The starting design is a nanobody modelled against the bacterial ribonuclease VapC, where it sits on a largely helical surface. Nothing here is measured experimentally: structures and binding effects alike are computational predictions.

Target sequence: MRAVFADTSYWLALLISKDSLHRKARALSESLRNARVITSEMVLAELLNDCSHRGAALRRTAVLMIGDLRRKMEVLIVPQTSVQFREALSLYEQRDDKRWSLTDCASFQIMRRDRMTQALTHDRHFEQAGFQALLRG

Starting nanobody: EVQLVESGGGVVQPGGSLRLSCAASGFTFSSSAMYWYRQAAGIERELIATIDSEGSTFYVDSVKGRFTISRDNSENTMYLQMNSLRAEDTGLYYCARLDLFYRDGFYWGQGTLVTVSS

Computed backbone of the complex, before any changes:
């Protein structure tokens, strides 16, 4: 079974029907019916933070989406731990030549540990880190 | 197969009331968040109310205080009590169940028409 990592830009694209990537994200979701989707609590925190200022309806839908994701057998939400935070911070410090967020660094560590190569993202940082960014191509 | 069937729509005068029902099957209703949307002619569907699996509700400002969403998990049915109806409430009312990876992210009923006219 194929495993793909889902980043904040993918979740936002799915939630916001007027997002320029909405239709592409929907098409990718349909093609993933036999895939395992991996995401993280840090990614979902980033999503919720972004939704905080987009109106009460979207804010509510984002919360309900996370509830739905927790029930899906094909979705794994990697819990946030102190070890993961420390490892992400180390990569963040090491790559001061990049504009990678802490969330990016945490995502890359999860992908490397679990030997994933594909990410549902439009963020070119994933390509810089050696992964395939499915929303870009 | 997931099915959502709305009923209870009709013609009513301004200030009147209607109660909509959404009969659900093909999924675990008691663990699902459920939605009411409406669509006026020529306009995109708009969210009006939600109820989560624990009964927590949300309403958009235009219906707060006038509409009440509820659920009966023993009957696999969601309701929308609509009071103090206005002409602008006229439209096709849909119940929906969130499924993020399905089509546009929702399973939709066929809708029930509410017409508020004098």
């Amino acid at each position: 079974m194929r495993a793909v990592f889902a980043d904040t830009s993918y979740w936002l694209a799915l939630l916001i029907s007027k997002d320029s990537l909405h239709r592409k994200a929907r098409a990718l979701s349909e093609s993933l019916r036999n895939a395992r989707v991996i995401t993280s609590e840090m990614v979902l925190a980033e999503l919720l933070n972004d939704c905080s200022h987009r109106g009460a309806a979207l804010r509510r839908t984002a919360v309900l989406m996370i509830g739905d994701l927790r029930r899906k057998m094909e979705v794994l939400i990697v819990p946030q731990t102190s070890v993961q935070f420390r490892e992400a911070l180390s990569l963040y410090e090491q790559r001061d030549d990049k504009r990678w967020s802490l969330t990016d660094c945490a995502s890359f560590q999860i992908m490397r540990r679990d030997r994933m190569t594909q990410a549902l993202t439009h963020d070119r940082h994933f390509e810089q880190a050696g992964f395939q960014a499915l929303l870009r191509g | 197969e997931v099915q959502l069937v709305e009923s209870g729509g009709g013609v009513v005068q301004p200030g009147g009331s209607l109660r909509l029902s959404c009969a659900a099957s093909g999924f675990t209703f008691s663990s699902s968040a459920m939605y009411w949307y409406r669509q006026a002619a020529g306009i995109e569907r708009e969210l009006i109310a939600t109820i989560d699996s624990e009964g927590s509700t949300f309403y958009v400002d235009s219906v707060k205080g006038r509409f009440t969403i509820s659920r009966d998990n023993s009957e696999n049915t969601m309701y929308l009590q609509m009071n103090s109806l206005r002409a602008e409430d006229t439209g096709l009312y849909y119940c929906a169940r969130l499924d993020l990876f399905y089509r546009d992210g929702f399973y939709w009923g066929q809708g029930t028409l509410v017409t508020v006219s004098s």

Numbering is sequential along each chain, not by an antibody scheme. The binder's Ala33, Tyr35 and Thr50 gather around target Leu64, while its Phe58 lies against target Ala56, Ala57 and Arg60. The CDR3 loop reaches across to target residues including Trp11, Arg26 and Lys72. Each trial edits the baseline, meaning the best design so far.

## Trial 1

What does Ser56Thr/Phe58Asp/Asp99Pro/Leu100Ile do to the starting design?

It ranks far worse, with no reliable pose. In the baseline, binder Asp99 forms a salt bridge with target Lys72, and binder Leu100 nestles among target Trp11, Leu14, Met65 and Leu69. Proline removes the charge and may distort the loop, but no single edit can be blamed.

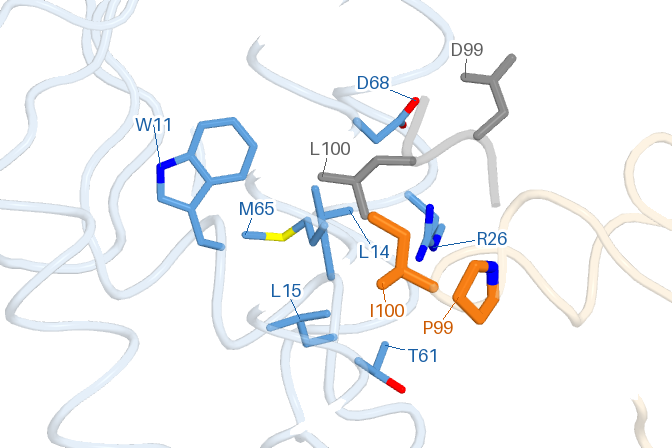
Leu100Ile and Asp99Pro overlaid on the baseline pose, with old side chains gray, new ones orange and target residues, including Trp11, Met65 and Asp68, blue. In every panel, a dashed line is a polar contact in that particular model; some don't hold up in repeat predictions, and the text doesn't count them.

## Trial 2

How does Phe101Arg in CDR3 fare?

It is predicted to be severely damaging. The phenylalanine rests against target Trp11, Leu69, Lys72 and Val75, whereas the arginine variant cannot be placed confidently. A charged group probably suits this mostly nonpolar patch poorly.

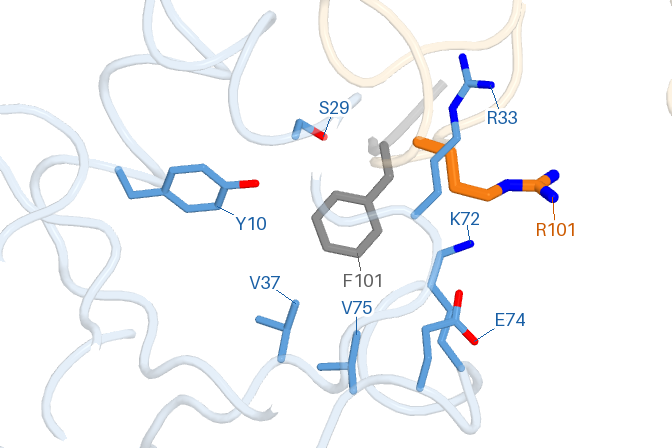
Phe101Arg with target Ser29, Val37, Lys72 and Val75.

## Trial 3

What happens with the uncharged Phe101Gln?

This too ranks far worse and gives no dependable pose. Charge alone therefore seems not to be the issue; losing hydrophobic contact with the same patch would explain both results.

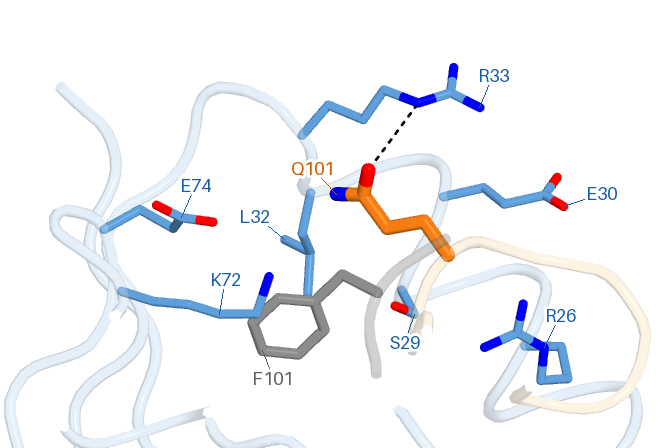
Phe101Gln with target Arg26, Ser29, Lys72 and Glu74.

## Trial 4

What is the effect of Ser32Tyr in CDR1?

It is predicted to boost binding and joins the baseline. Serine makes no steady contact, while the longer tyrosine grazes target Asp68 and Arg71. Binder Phe101 meanwhile loses contact with target Leu69. The ring may cover a little more surface, though such light contacts explain the gain only partly.

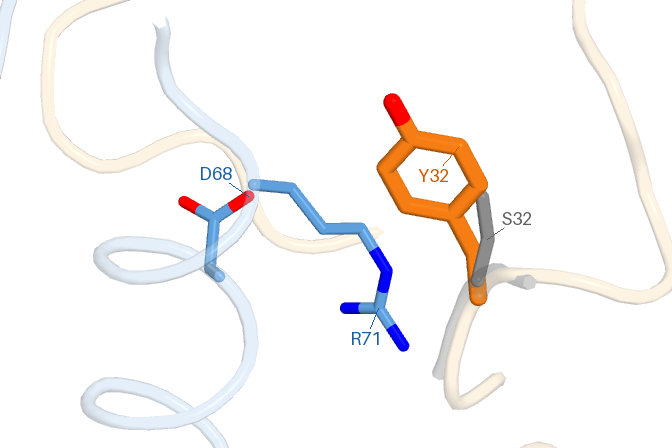
Ser32Tyr with target Asp68 and Arg71.

## Trial 5

Where does Ala33Tyr/Ser53Glu/Ser56Glu/Phe101Tyr rank?

It ranks far worse, and its placement is uncertain. Binder Ala33 sits against target Leu64, where tyrosine may not fit, and the edit at 101 brings a hydroxyl to a mostly nonpolar patch. The glutamates replace serines near target Arg71 and Arg60, but their effects cannot be separated from the rest.

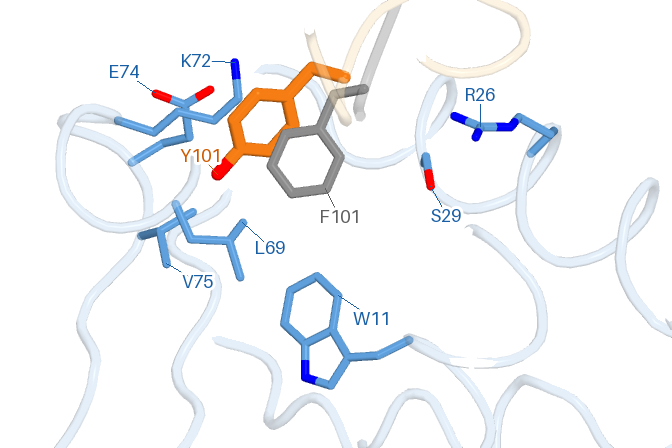
Phe101Tyr overlaid on the baseline pose, with target Trp11, Lys72 and Val75.

## Trial 6

What follows from Ser53Thr/Phe58Asn/Phe101Leu/Asp104Ser?

The set is predicted to diminish binding sharply, leaving no trustworthy pose. It removes two aromatic rings from the interface and alters binder Asp104, which has a backbone hydrogen bond with target Arg26. Lost packing is a plausible cause, though no edit is isolated.

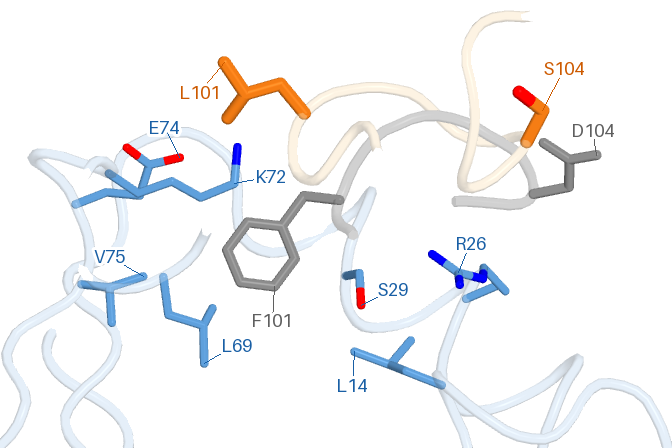
Phe101Leu and Asp104Ser overlaid on the baseline pose, with target Arg26, Lys72 and Val75.

## Trial 7

How does Phe58Ile in CDR2 compare with the baseline?

It ranks far worse. The flat ring spans target Ala56, Ala57 and Arg60, and with isoleucine no convincing pose emerges. Both side chains are hydrophobic, so shape and reach probably matter here.

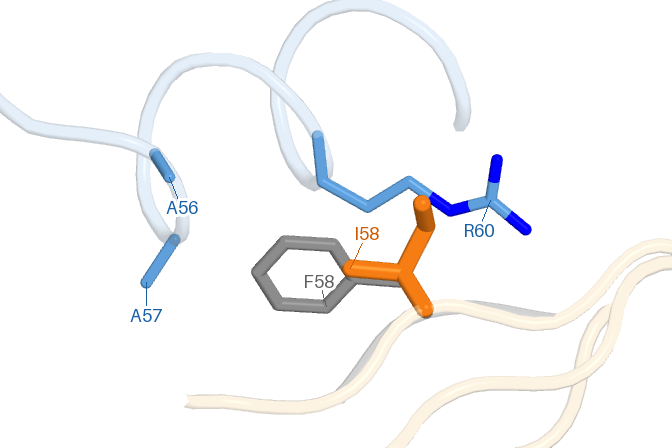
Phe58Ile overlaid on the baseline pose, with target Ala56, Ala57 and Arg60.

## Trial 8

What does Tyr35Val in CDR1 bring?

It is predicted to be advantageous and is carried forward. Tyrosine presses against target Leu64, which valine only brushes. Binder Ala33 also loses its Leu64 contact, and binder Ser31 and Ser56 lose backbone hydrogen bonds with target Arg71 and Arg60, respectively. These contacts do not explain the improvement.

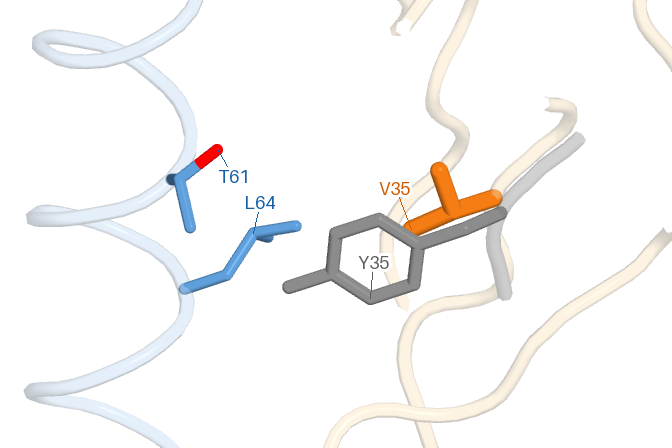
Tyr35Val with target Thr61 and Leu64.

## Trial 9

How does the design respond to Leu98Phe in CDR3?

It ranks worse. Leucine lies against target Leu64, Met65 and Asp68; phenylalanine keeps these neighbours and adds Thr61. Touching more residues need not mean fitting better, and the rigid ring may sit less comfortably on this helix.

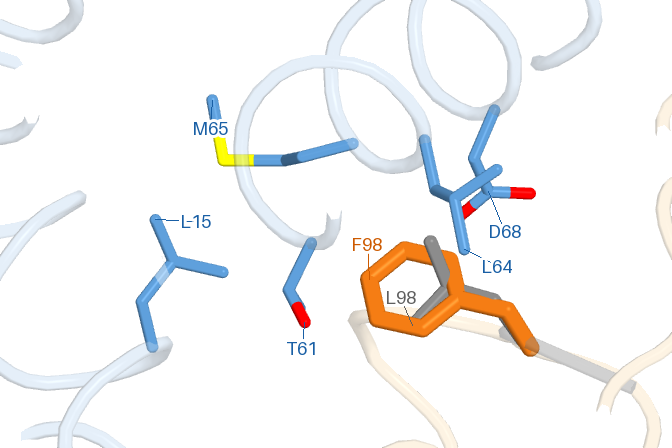
Leu98Phe with target Thr61, Leu64, Met65 and Asp68.

## Trial 10

What comes of Phe58Ala?

The edit is predicted to be highly damaging, and no reliable pose is found. A methyl group presumably cannot cover target Ala56, Ala57 and Arg60 as the ring does, consistent with the isoleucine result.

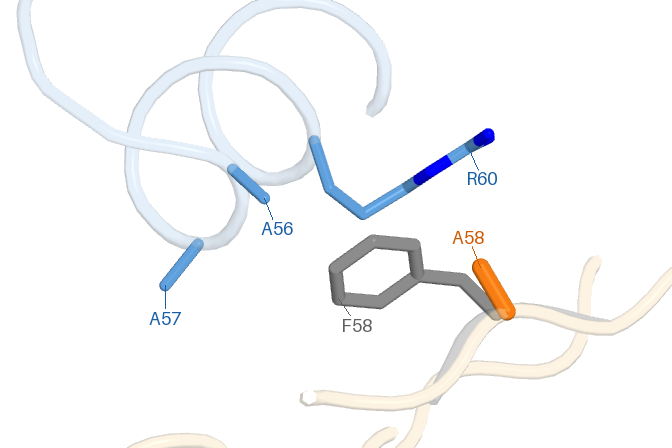
Phe58Ala overlaid on the baseline pose, with target Ala56, Ala57 and Arg60.

## Trial 11

How does Leu98Asp fare?

It is predicted to diminish binding greatly, with no dependable placement. Aspartate would trade leucine's nonpolar contact with target Leu64 and Met65 for a negative charge beside target Asp68. That may be why it costs more than phenylalanine does.

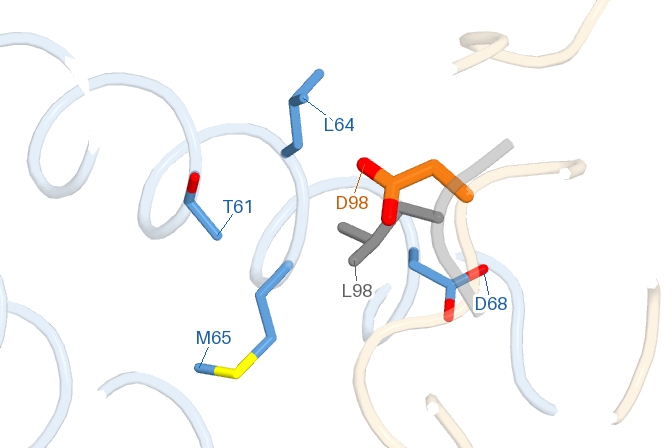
Leu98Asp with target Leu64, Met65 and Asp68.

## Trial 12

What is the outcome of Thr50Tyr in CDR2?

The variant ranks far worse and cannot be positioned reliably. The compact threonine tucks against target Leu64, and there is probably too little room for a ring.

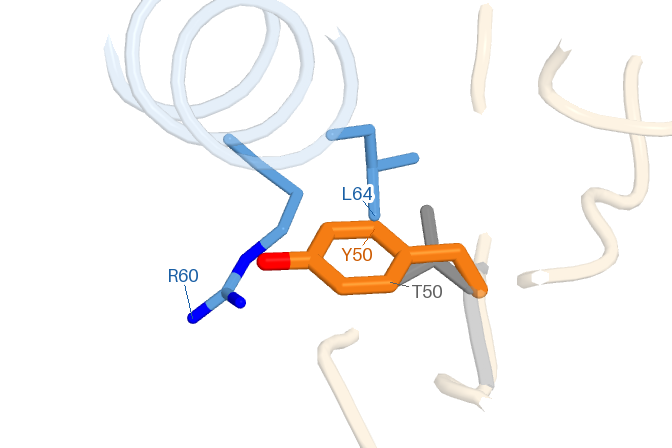
Thr50Tyr overlaid on the baseline pose, with target Arg60 and Leu64.

## Trial 13

What does Leu100Trp in CDR3 do?

It is predicted to be severely damaging. Leucine fits among target Trp11, Leu14, Met65 and Leu69, with backbone hydrogen bonds to target Arg26 and Asp68. The variant has no clear pose; tryptophan may overfill the pocket and displace that backbone.

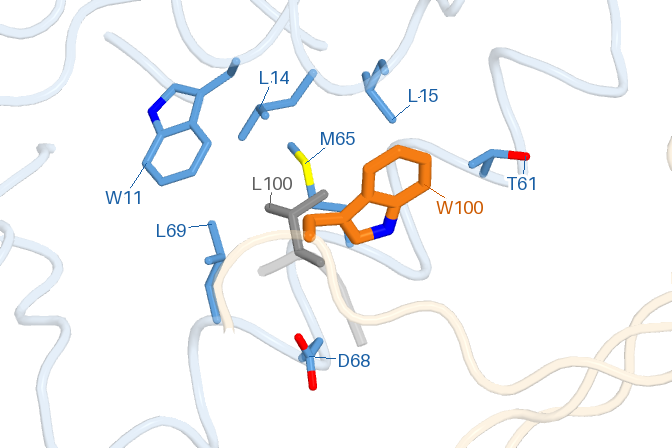
Leu100Trp with target Trp11, Leu14, Met65 and Leu69.

## Trial 14

Where does Tyr32Ser/Val35Tyr/Phe101Gly/Arg103Gln land?

It ranks far worse, without a convincing pose. It reverses both retained edits, removes the ring touching target Trp11, Leu14, Lys72 and Val75, and alters binder Arg103, which has a backbone hydrogen bond with target Arg26. Several of these changes could contribute.

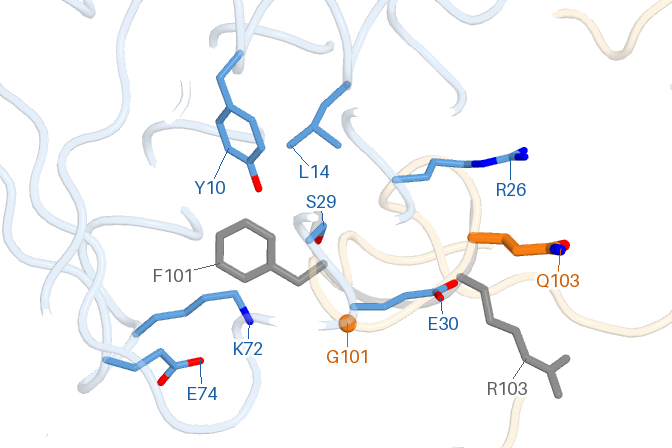
Phe101Gly and Arg103Gln with target Leu14, Arg26, Glu30 and Lys72.

## Trial 15

What follows from Thr57Glu/Asp99Glu/Phe101Met/Gly105Glu?

The set is predicted to boost binding and is kept. Binder Glu99 preserves the salt bridge with target Lys72 and remains near the like-charged Asp68. Met101 keeps the ring's contacts with target Lys72 and Val75, exchanges Trp11 and Leu14 for Val37, and adds a backbone hydrogen bond with target Ser29. Binder Glu57 and Glu105 make no steady contact.

Elsewhere, binder Ser31 and Ala33 regain their contacts and Tyr102 gains a backbone hydrogen bond with target Arg26, while binder Leu47, Leu98 and Leu100 lose some packing. Flexible, nonpolar methionine may let the loop resettle, but the credit belongs to the edits jointly.

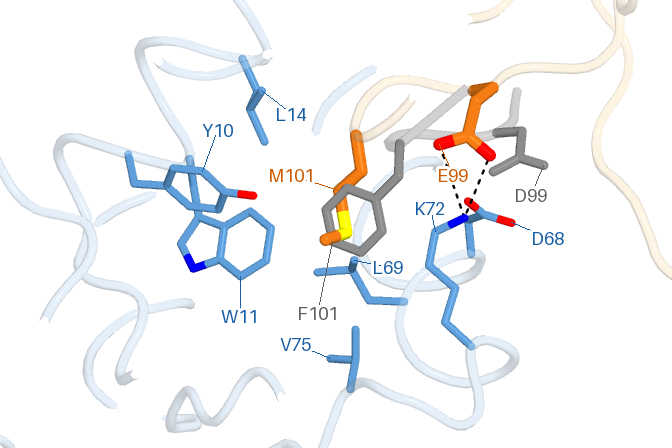
Phe101Met and Asp99Glu with target Asp68, Lys72 and Val75.

## What this target wants

The best design carries Ser32Tyr/Tyr35Val/Thr57Glu/Asp99Glu/Phe101Met/Gly105Glu. It ranks far better than the start, with a confidently predicted interface.

Final sequence: EVQLVESGGGVVQPGGSLRLSCAASGFTFSSYAMVWYRQAAGIERELIATIDSEGSEFYVDSVKGRFTISRDNSENTMYLQMNSLRAEDTGLYYCARLELMYRDEFYWGQGTLVTVSS

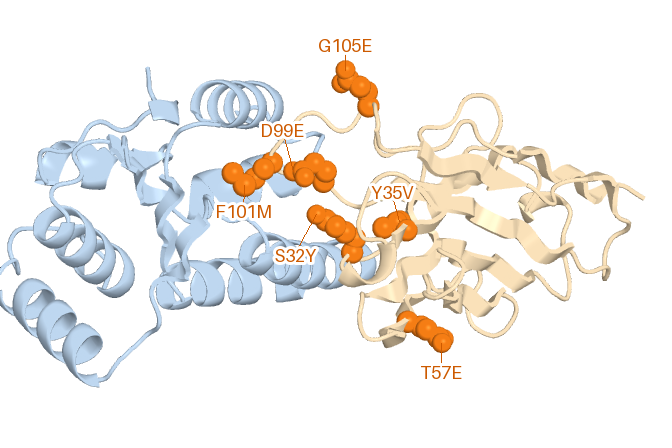
The final complex, with the target pale blue, the binder pale orange and side chains that differ from the start as orange spheres.

The predictions favor hydrophobic side chains of the right shape: phenylalanine at binder position 58 over target Ala56, Ala57 and Arg60, leucines at 98 and 100 by target Leu64 and Met65, and methionine or phenylalanine at 101 by target Lys72 and Val75. They also favor compact residues at binder positions 35 and 50, and tyrosine at 32 against target Arg71.

The best model pairs binder Glu99 and Asp104 with target Lys72 and Arg26, and lays binder Tyr102 and Arg103 near target Glu30, although no trial isolates these contacts. The predictions argue against smaller aliphatic residues at binder position 58, bulky rings at 50, 98 or 100, a negative charge at 98, and charged or polar side chains at 101.